# Fitting a nanobody to a SAM domain-containing protein

A surface that mixes charged and greasy side chains poses a chemical problem: a binder must cover the hydrophobic parts without leaving buried charges unpaired. One such surface, largely helical, belongs to the target here, a SAM domain-containing protein from Glomeraceae.

Target sequence, possibly a single domain: MSEIIHYDTEELISYLRVHDDLQQLIEEDFDIIRKERITGRSFLKLTEEKLRSYGMKGGPASDLADFVESLREKLGINSR

Starting nanobody (VHH): EVQLVESGGGLVQAGGSLRLSCVASGITIGGGILAWYRQPPGNERDWVATIVNNRTGYADSVKGRFTVSRDNAKNTLYLQMNSLEPEDTATYYCWDFRRRIWGQGTLVTVSS

Backbone model:
Amino acid sequence: MSEIIHYDTEELISYLRVHDDLQQLIEEDFDIIRKERITGRSFLKLTEEKLRSYGMKGGPASDLADFVESLREKLGINSR
Amino acid sequence: EVQLVESGGGLVQAGGSLRLSCVASGITIGGGILAWYRQPPGNERDWVATIVNNRTGYADSVKGRFTVSRDNAKNTLYLQMNSLEPEDTATYYCWDFRRRIWGQGTLVTVSS
Repeated sequence: MSEIIHYDTEELISYLRVHDDLQQLIEEDFDIIRKERITGRSFLKLTEEKLRSYGMKGGPASDLADFVESLREKLGINSR
Repeated sequence: EVQLVESGGGLVQAGGSLRLSCVASGITIGGGILAWYRQPPGNERDWVATIVNNRTGYADSVKGRFTVSRDNAKNTLYLQMNSLEPEDTATYYCWDFRRRIWGQGTLVTVSS
């Protein structure tokens, strides 16, 4: 297991916790990820708009959306 | 048999240091997501630190004082705990997200 696309929800959250550009996220934000059952695969499809629709505040939603876009670029996933 | 075995806990005075170990047997811990959690007496189990490859993350309450590391050759996860405080008193557990197994825990008691 070395690819994020195969992570379950708790693996995904643990992966997010080790990234400095997401250090402002709090447990409330991770709880939204749990409640929505976001996995590694669905994480790569997230947008700021979706995150806000789940009840996430704009700051963390924007930061996560930026992180998703950066990760997609690093993985060579160019179609959004 | 697949096991995670924590050790290194004990009684220590505030300001002291301890190094916890989590030795895996029956599985290889390299390449996985590993974490330390702790359960203070009478409380829920709280996240402490996570390691994924060479990246680490820490709960705010331990940041700067605790260091998680992994030695793949020894199949061992470590937690170096410095500047211990009484609120660090808890049973510490290691966790392997892939296998979804806990160790038995090792008790750390920090006295003032």

All structures are computer models, and effects on binding are predicted from them rather than measured. Residues are numbered sequentially along each chain, without an antibody numbering scheme. Every replacement is made in the binder, and each design is built on and compared with the best design so far.

## Design 1

The replacements are p.Ile33Val in CDR1 and p.Thr50Phe in CDR2. Ile33 rests against target Tyr7 and Glu11, and Thr50 against target Ser14 and Val18. The predicted hold on the target is looser, and the starting design stays. No reliable binding arrangement emerges. Phenylalanine may be too bulky here, but the two effects cannot be separated.

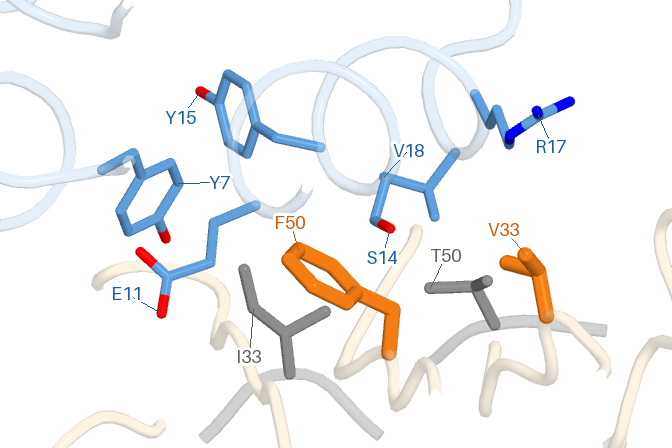
Replacements p.Ile33Val and p.Thr50Phe near target Tyr7, Glu11, Ser14 and Val18, with old side chains gray, new ones orange and target residues blue. Dashes in these pictures mark polar contacts in a single prediction; the description keeps to bonds found in a majority of the models.

## Design 2

This design combines p.Gly57Met in CDR2 with p.Arg98Leu in CDR3. Gly57 grazes target Arg17 and Val18, while Arg98 brushes target Glu11. The variant is predicted to bind less tightly and is set aside. Its position on the target is uncertain; added bulk or lost charge could be responsible.

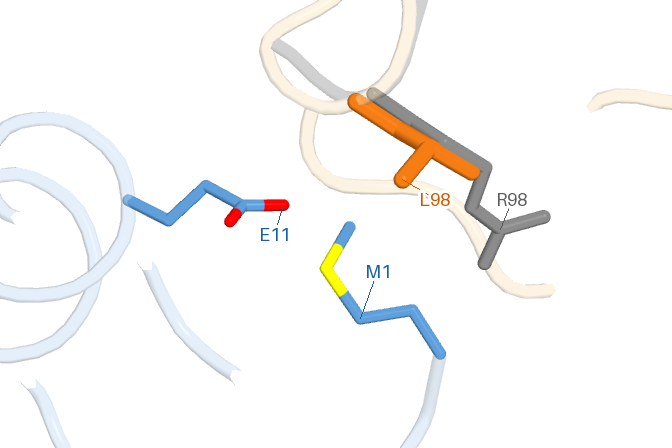
Replacement p.Arg98Leu with target Met1 and Glu11, the variant laid onto the earlier design's pose.

## Design 3

Here p.Arg98Leu accompanies p.Thr56His in CDR2, where threonine lightly contacts target Val18. The pair reduces predicted binding and is dropped. Again the complex cannot be modelled reliably. Suspicion falls on the shared leucine, although neither design isolates it.

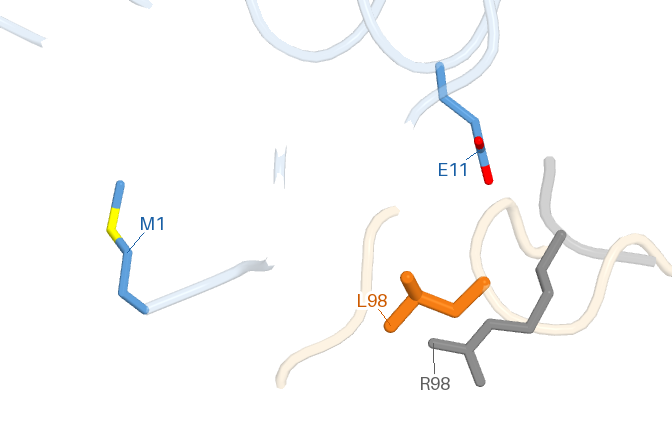
Replacement p.Arg98Leu with target Met1 and Glu11.

## Design 4

Now p.Ile33Val joins p.Arg100Lys in CDR3. Ile33 contacts target Tyr7 and Glu11, and Arg100 forms a salt bridge with target Asp8. Once both are introduced, the predicted interaction strengthens, and both are carried forward.

Val33 retains the contact with Glu11, Lys100 preserves the salt bridge, and binder Thr50 gains a hydrogen bond to target Ser14. Shorter side chains may allow closer seating, though neither earns the credit alone. Valine's presence here suggests that phenylalanine was the difficulty in design 1.

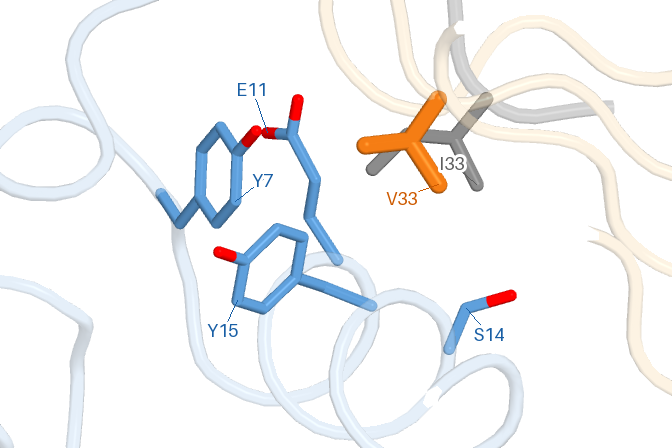
Replacement p.Ile33Val with target Tyr7, Glu11, Ser14 and Tyr15.

## Design 5

Two CDR3 neighbors change, through p.Phe97Gly and p.Arg98Lys. Phe97 lies against target Glu10, Glu11 and Ser14; Arg98 skims target Glu3, Tyr7 and Glu11. What the pair does to predicted binding is strengthen it, making this the best design so far.

Both new residues only graze Glu11, while binder Trp95 comes to rest on target Glu10. Binder Val33 loses its packing with Glu11, and Thr50 its hydrogen bond. Removing the ring may let the loop settle differently, but the contacts alone do not explain the gain.

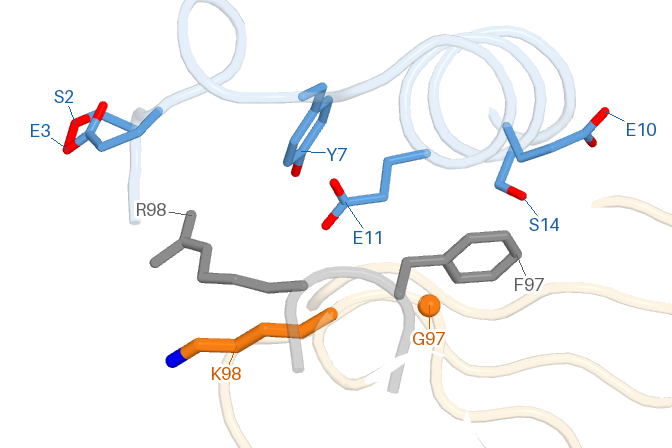
Replacements p.Phe97Gly and p.Arg98Lys with target Glu3, Tyr7, Glu10, Glu11 and Ser14.

## Design 6

The replacement is p.Val52Glu in CDR2, where valine nestles against target Tyr15 and Val18. The modelled grip loosens, so valine stays. Glu52 hydrogen-bonds to target Tyr7 and still meets Tyr15, and binder Val33 gains contact with target Ser14. The packing against Val18 is gone, however, and a new hydrogen bond probably cannot repay that loss.

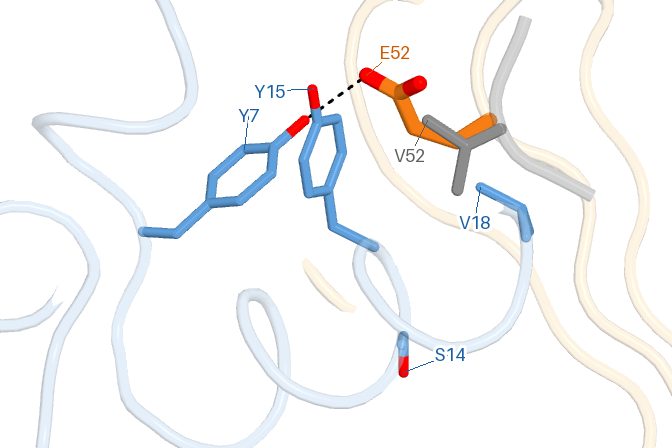
Replacement p.Val52Glu with target Tyr7, Ser14, Tyr15 and Val18.

## Design 7

This design pairs p.Lys98Tyr with p.Lys100Asn. Lys98 brushes target Glu11, while Lys100 now forms salt bridges with both Asp8 and Glu11 of the target. The variant is expected to bind far less tightly and is discarded. No dependable complex results, plausibly because two positive charges vanish opposite an acidic patch.

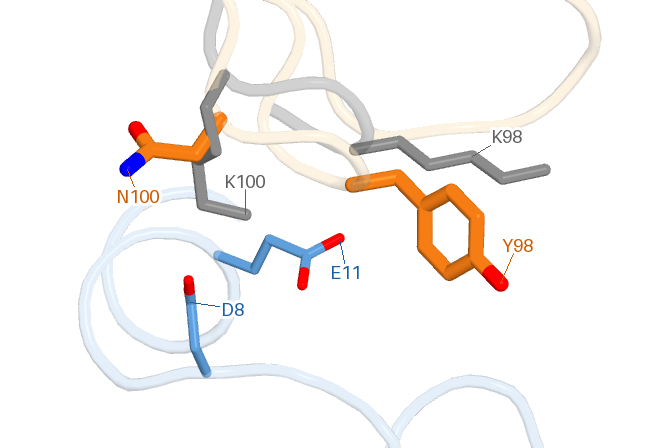
Replacements p.Lys98Tyr and p.Lys100Asn with target Asp8 and Glu11.

## Design 8

CDR2 receives p.Asn53Ile and p.Gly57Thr. Asn53 has no consistent contact with the target, and Gly57 sits lightly against target Arg17 and Val18. The pair sharply reduces predicted binding and is not kept. The binder's placement is unresolved. A branched side chain may crowd position 57, though Ile53 could also contribute.

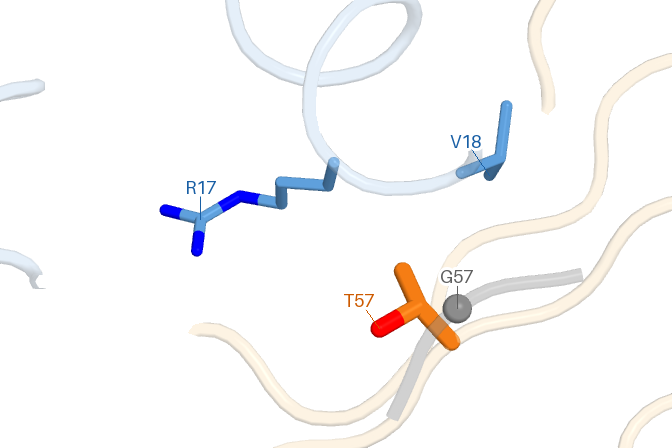
Replacement p.Gly57Thr with target Arg17 and Val18.

## Design 9

The replacement p.Gly97Tyr puts a ring where glycine just reaches target Glu11. Once it is introduced, the predicted interaction weakens greatly, and glycine is retained. The model yields no trustworthy arrangement. Together with design 5, this suggests that an aromatic side chain hinders the fit here.

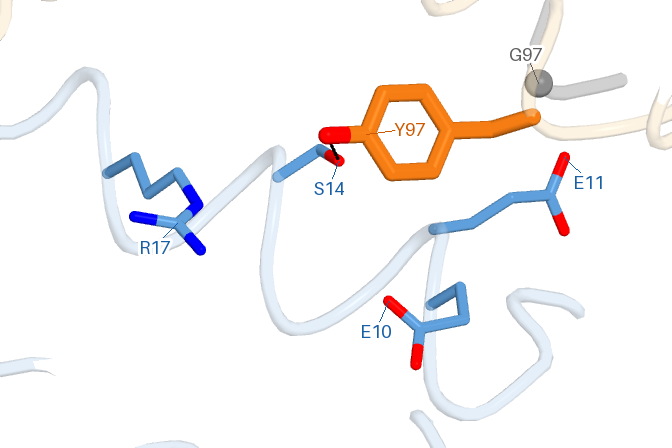
Replacement p.Gly97Tyr with target Glu10, Glu11, Ser14 and Arg17.

## Design 10

The replacements are p.Thr50Met and p.Arg55Ser, both in CDR2. Thr50 contacts target Ser14 and Val18. Arg55 lies along target Val18 and His19, close to the like charge of target Lys74. The computed effect is to weaken binding greatly, and both are dropped.

No reliable complex is found. Any relief of repulsion may be outweighed by lost arginine packing or by crowding from methionine.

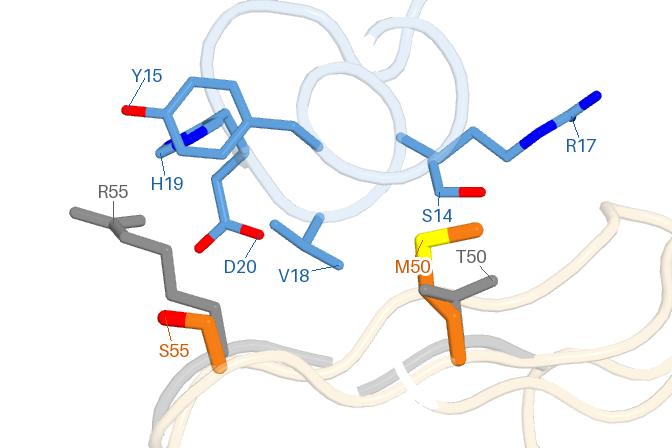
Replacements p.Thr50Met and p.Arg55Ser with target Ser14, Val18 and His19.

## Design 11

The single change is p.Gly57Glu, at the glycine bordering target Arg17 and Val18. The predicted hold is far looser, so glycine stays. Although glutamate could in principle pair with Arg17, no credible binding arrangement appears. Space or backbone flexibility may matter more here than charge.

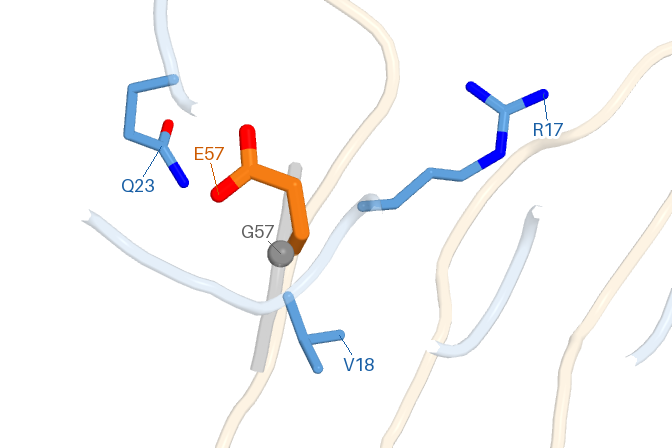
Replacement p.Gly57Glu with target Arg17, Val18 and Gln23.

## Design 12

The replacement p.Lys98Arg restores the original residue where lysine grazes target Glu11. This variant is predicted to bind more tightly and becomes the best design so far. Arginine touches Glu11 just as lightly, so the contacts offer no explanation. Its broader charged group may suit the acidic surroundings. The result also points to Gly97 as the source of design 5's gain.

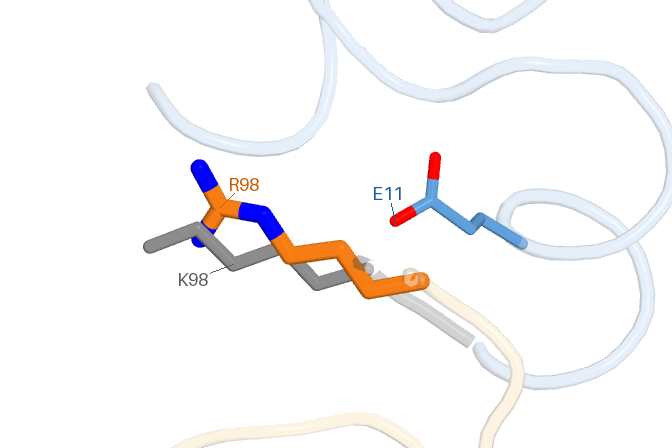
Replacement p.Lys98Arg with target Glu11.

## Design 13

With p.Gly57Ala, one methyl group is added beside target Arg17 and Val18, which glycine only skims. It greatly reduces predicted binding and is not adopted.

Ala57 presses against both residues, and binder Trp95 and Lys100 gain packing with target Glu11 and Asp8, respectively. Binder Arg55 loses a hydrogen bond to target His19. More contact need not mean better fit: even a methyl may displace or strain the loop.

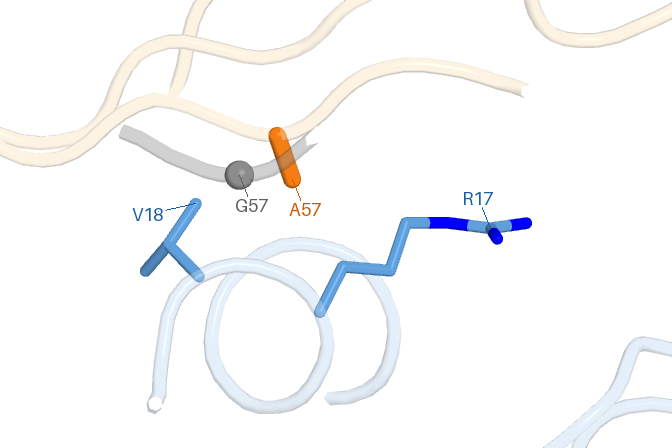
Replacement p.Gly57Ala with target Arg17 and Val18.

## Design 14

The replacement is p.Val33Pro in CDR1, where valine now makes only glancing contact with target Tyr7 and Ser14. Once proline is introduced, the modelled interaction strengthens, and it is carried forward.

Pro33 fits against target Glu11 and Ser14, and its compact ring may also steady the loop. The bond between binder Arg55 and target His19 disappears here too, so that loss alone is unlikely to explain design 13.

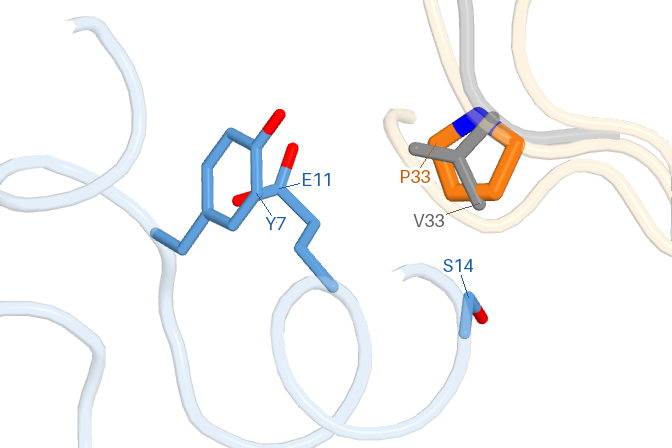
Replacement p.Val33Pro with target Tyr7, Glu11 and Ser14.

## Design 15

In p.Val52Thr, a hydroxyl takes the place of one methyl on a valine now resting against target Ser14 and Val18. What this does to predicted binding is weaken it, so valine remains. Thr52 scarcely reaches Val18, and binder Thr50 loses its packing with Ser14. As with glutamate, polarity seems unsuited to this hydrophobic contact.

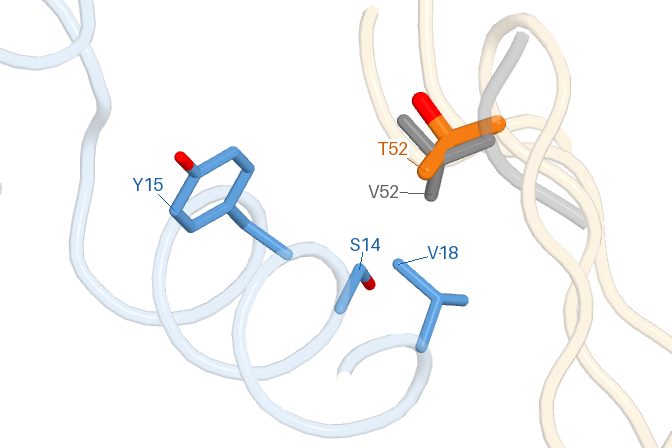
Replacement p.Val52Thr with target Ser14, Tyr15 and Val18.

## Design 16

The replacement p.Gly57Val puts a branched, nonpolar group where glycine brushes target Arg17 and Val18. The expected hold is much looser, and the change is discarded. No stable placement is obtained. Charged and nonpolar replacements alike fare poorly here, suggesting a need for glycine's small size or backbone freedom.

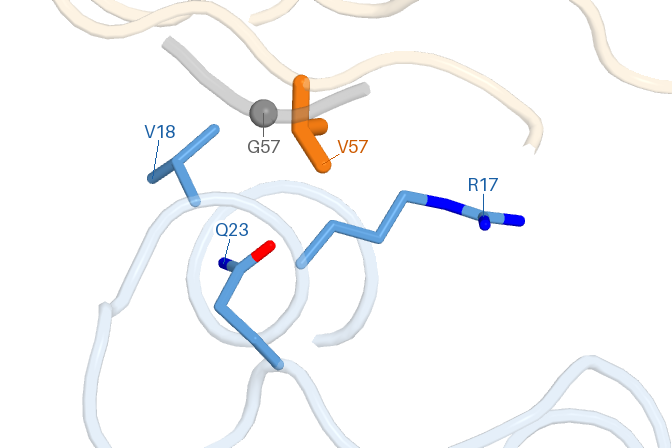
Replacement p.Gly57Val with target Arg17, Val18 and Gln23.

## Design 17

Here p.Arg98Leu is made alone, at the arginine that lightly contacts target Glu11. The variant is predicted to bind far less tightly, so arginine stays.

Leu98 still grazes Glu11, and binder Lys100 gains a salt bridge to it, but binder Pro33 loses its packing there. Positive charge at position 98 probably helps even without close contact, which may also account for designs 2 and 3.

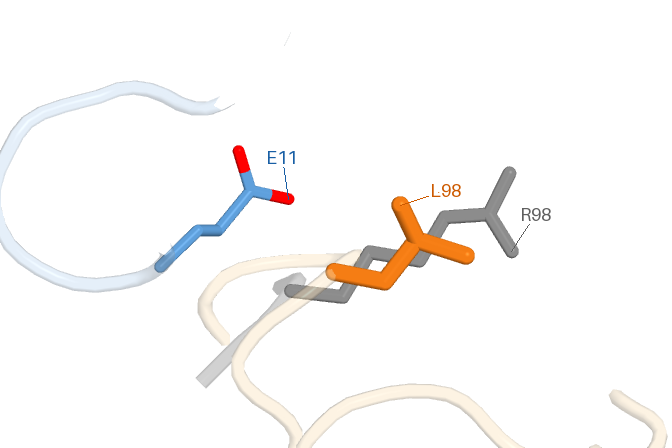
Replacement p.Arg98Leu with target Glu11.

## What the predictions favor

The best overall is design 14, which differs from the start by p.Ile33Pro, p.Phe97Gly and p.Arg100Lys. Its predicted binding is far better than the starting design's, although confidence in the modelled interface is only moderate.

Final sequence: EVQLVESGGGLVQAGGSLRLSCVASGITIGGGPLAWYRQPPGNERDWVATIVNNRTGYADSVKGRFTVSRDNAKNTLYLQMNSLEPEDTATYYCWDGRRKIWGQGTLVTVSS

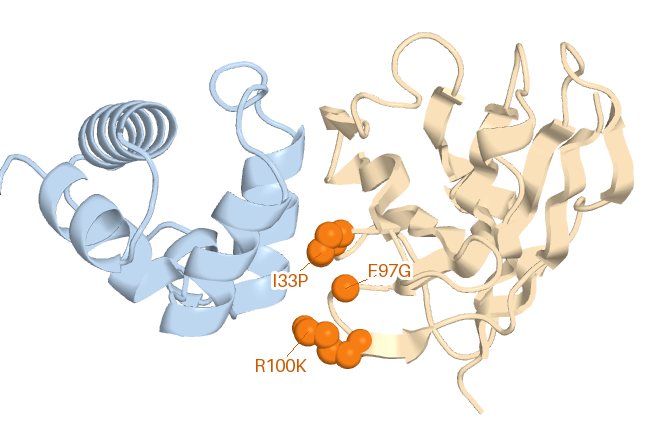
The final complex, with the target pale blue, the binder pale orange and side chains that differ from the start as orange spheres.

Opposite the target's acidic Asp8 and Glu11, the predictions favor positive charge: a binder lysine at 100 to pair with Asp8, and arginine at 98. They favor a compact proline at 33 against target Glu11 and Ser14, and glycine at 97, with binder Trp95 resting on target Glu10.

Around target Val18, they favor hydrophobic valine at binder position 52, a small threonine at 50 and glycine at 57. Binder Arg55 covers target Val18 and His19, and framework Trp47 lies against target Arg17, although neither is tested alone.

The changes to avoid are any side chain at 57, an aromatic ring at 97, polarity at 52 and loss of positive charge at 98. Bulk at 50 and loss of charge at 100 also look unfavorable, though that evidence comes only from paired replacements.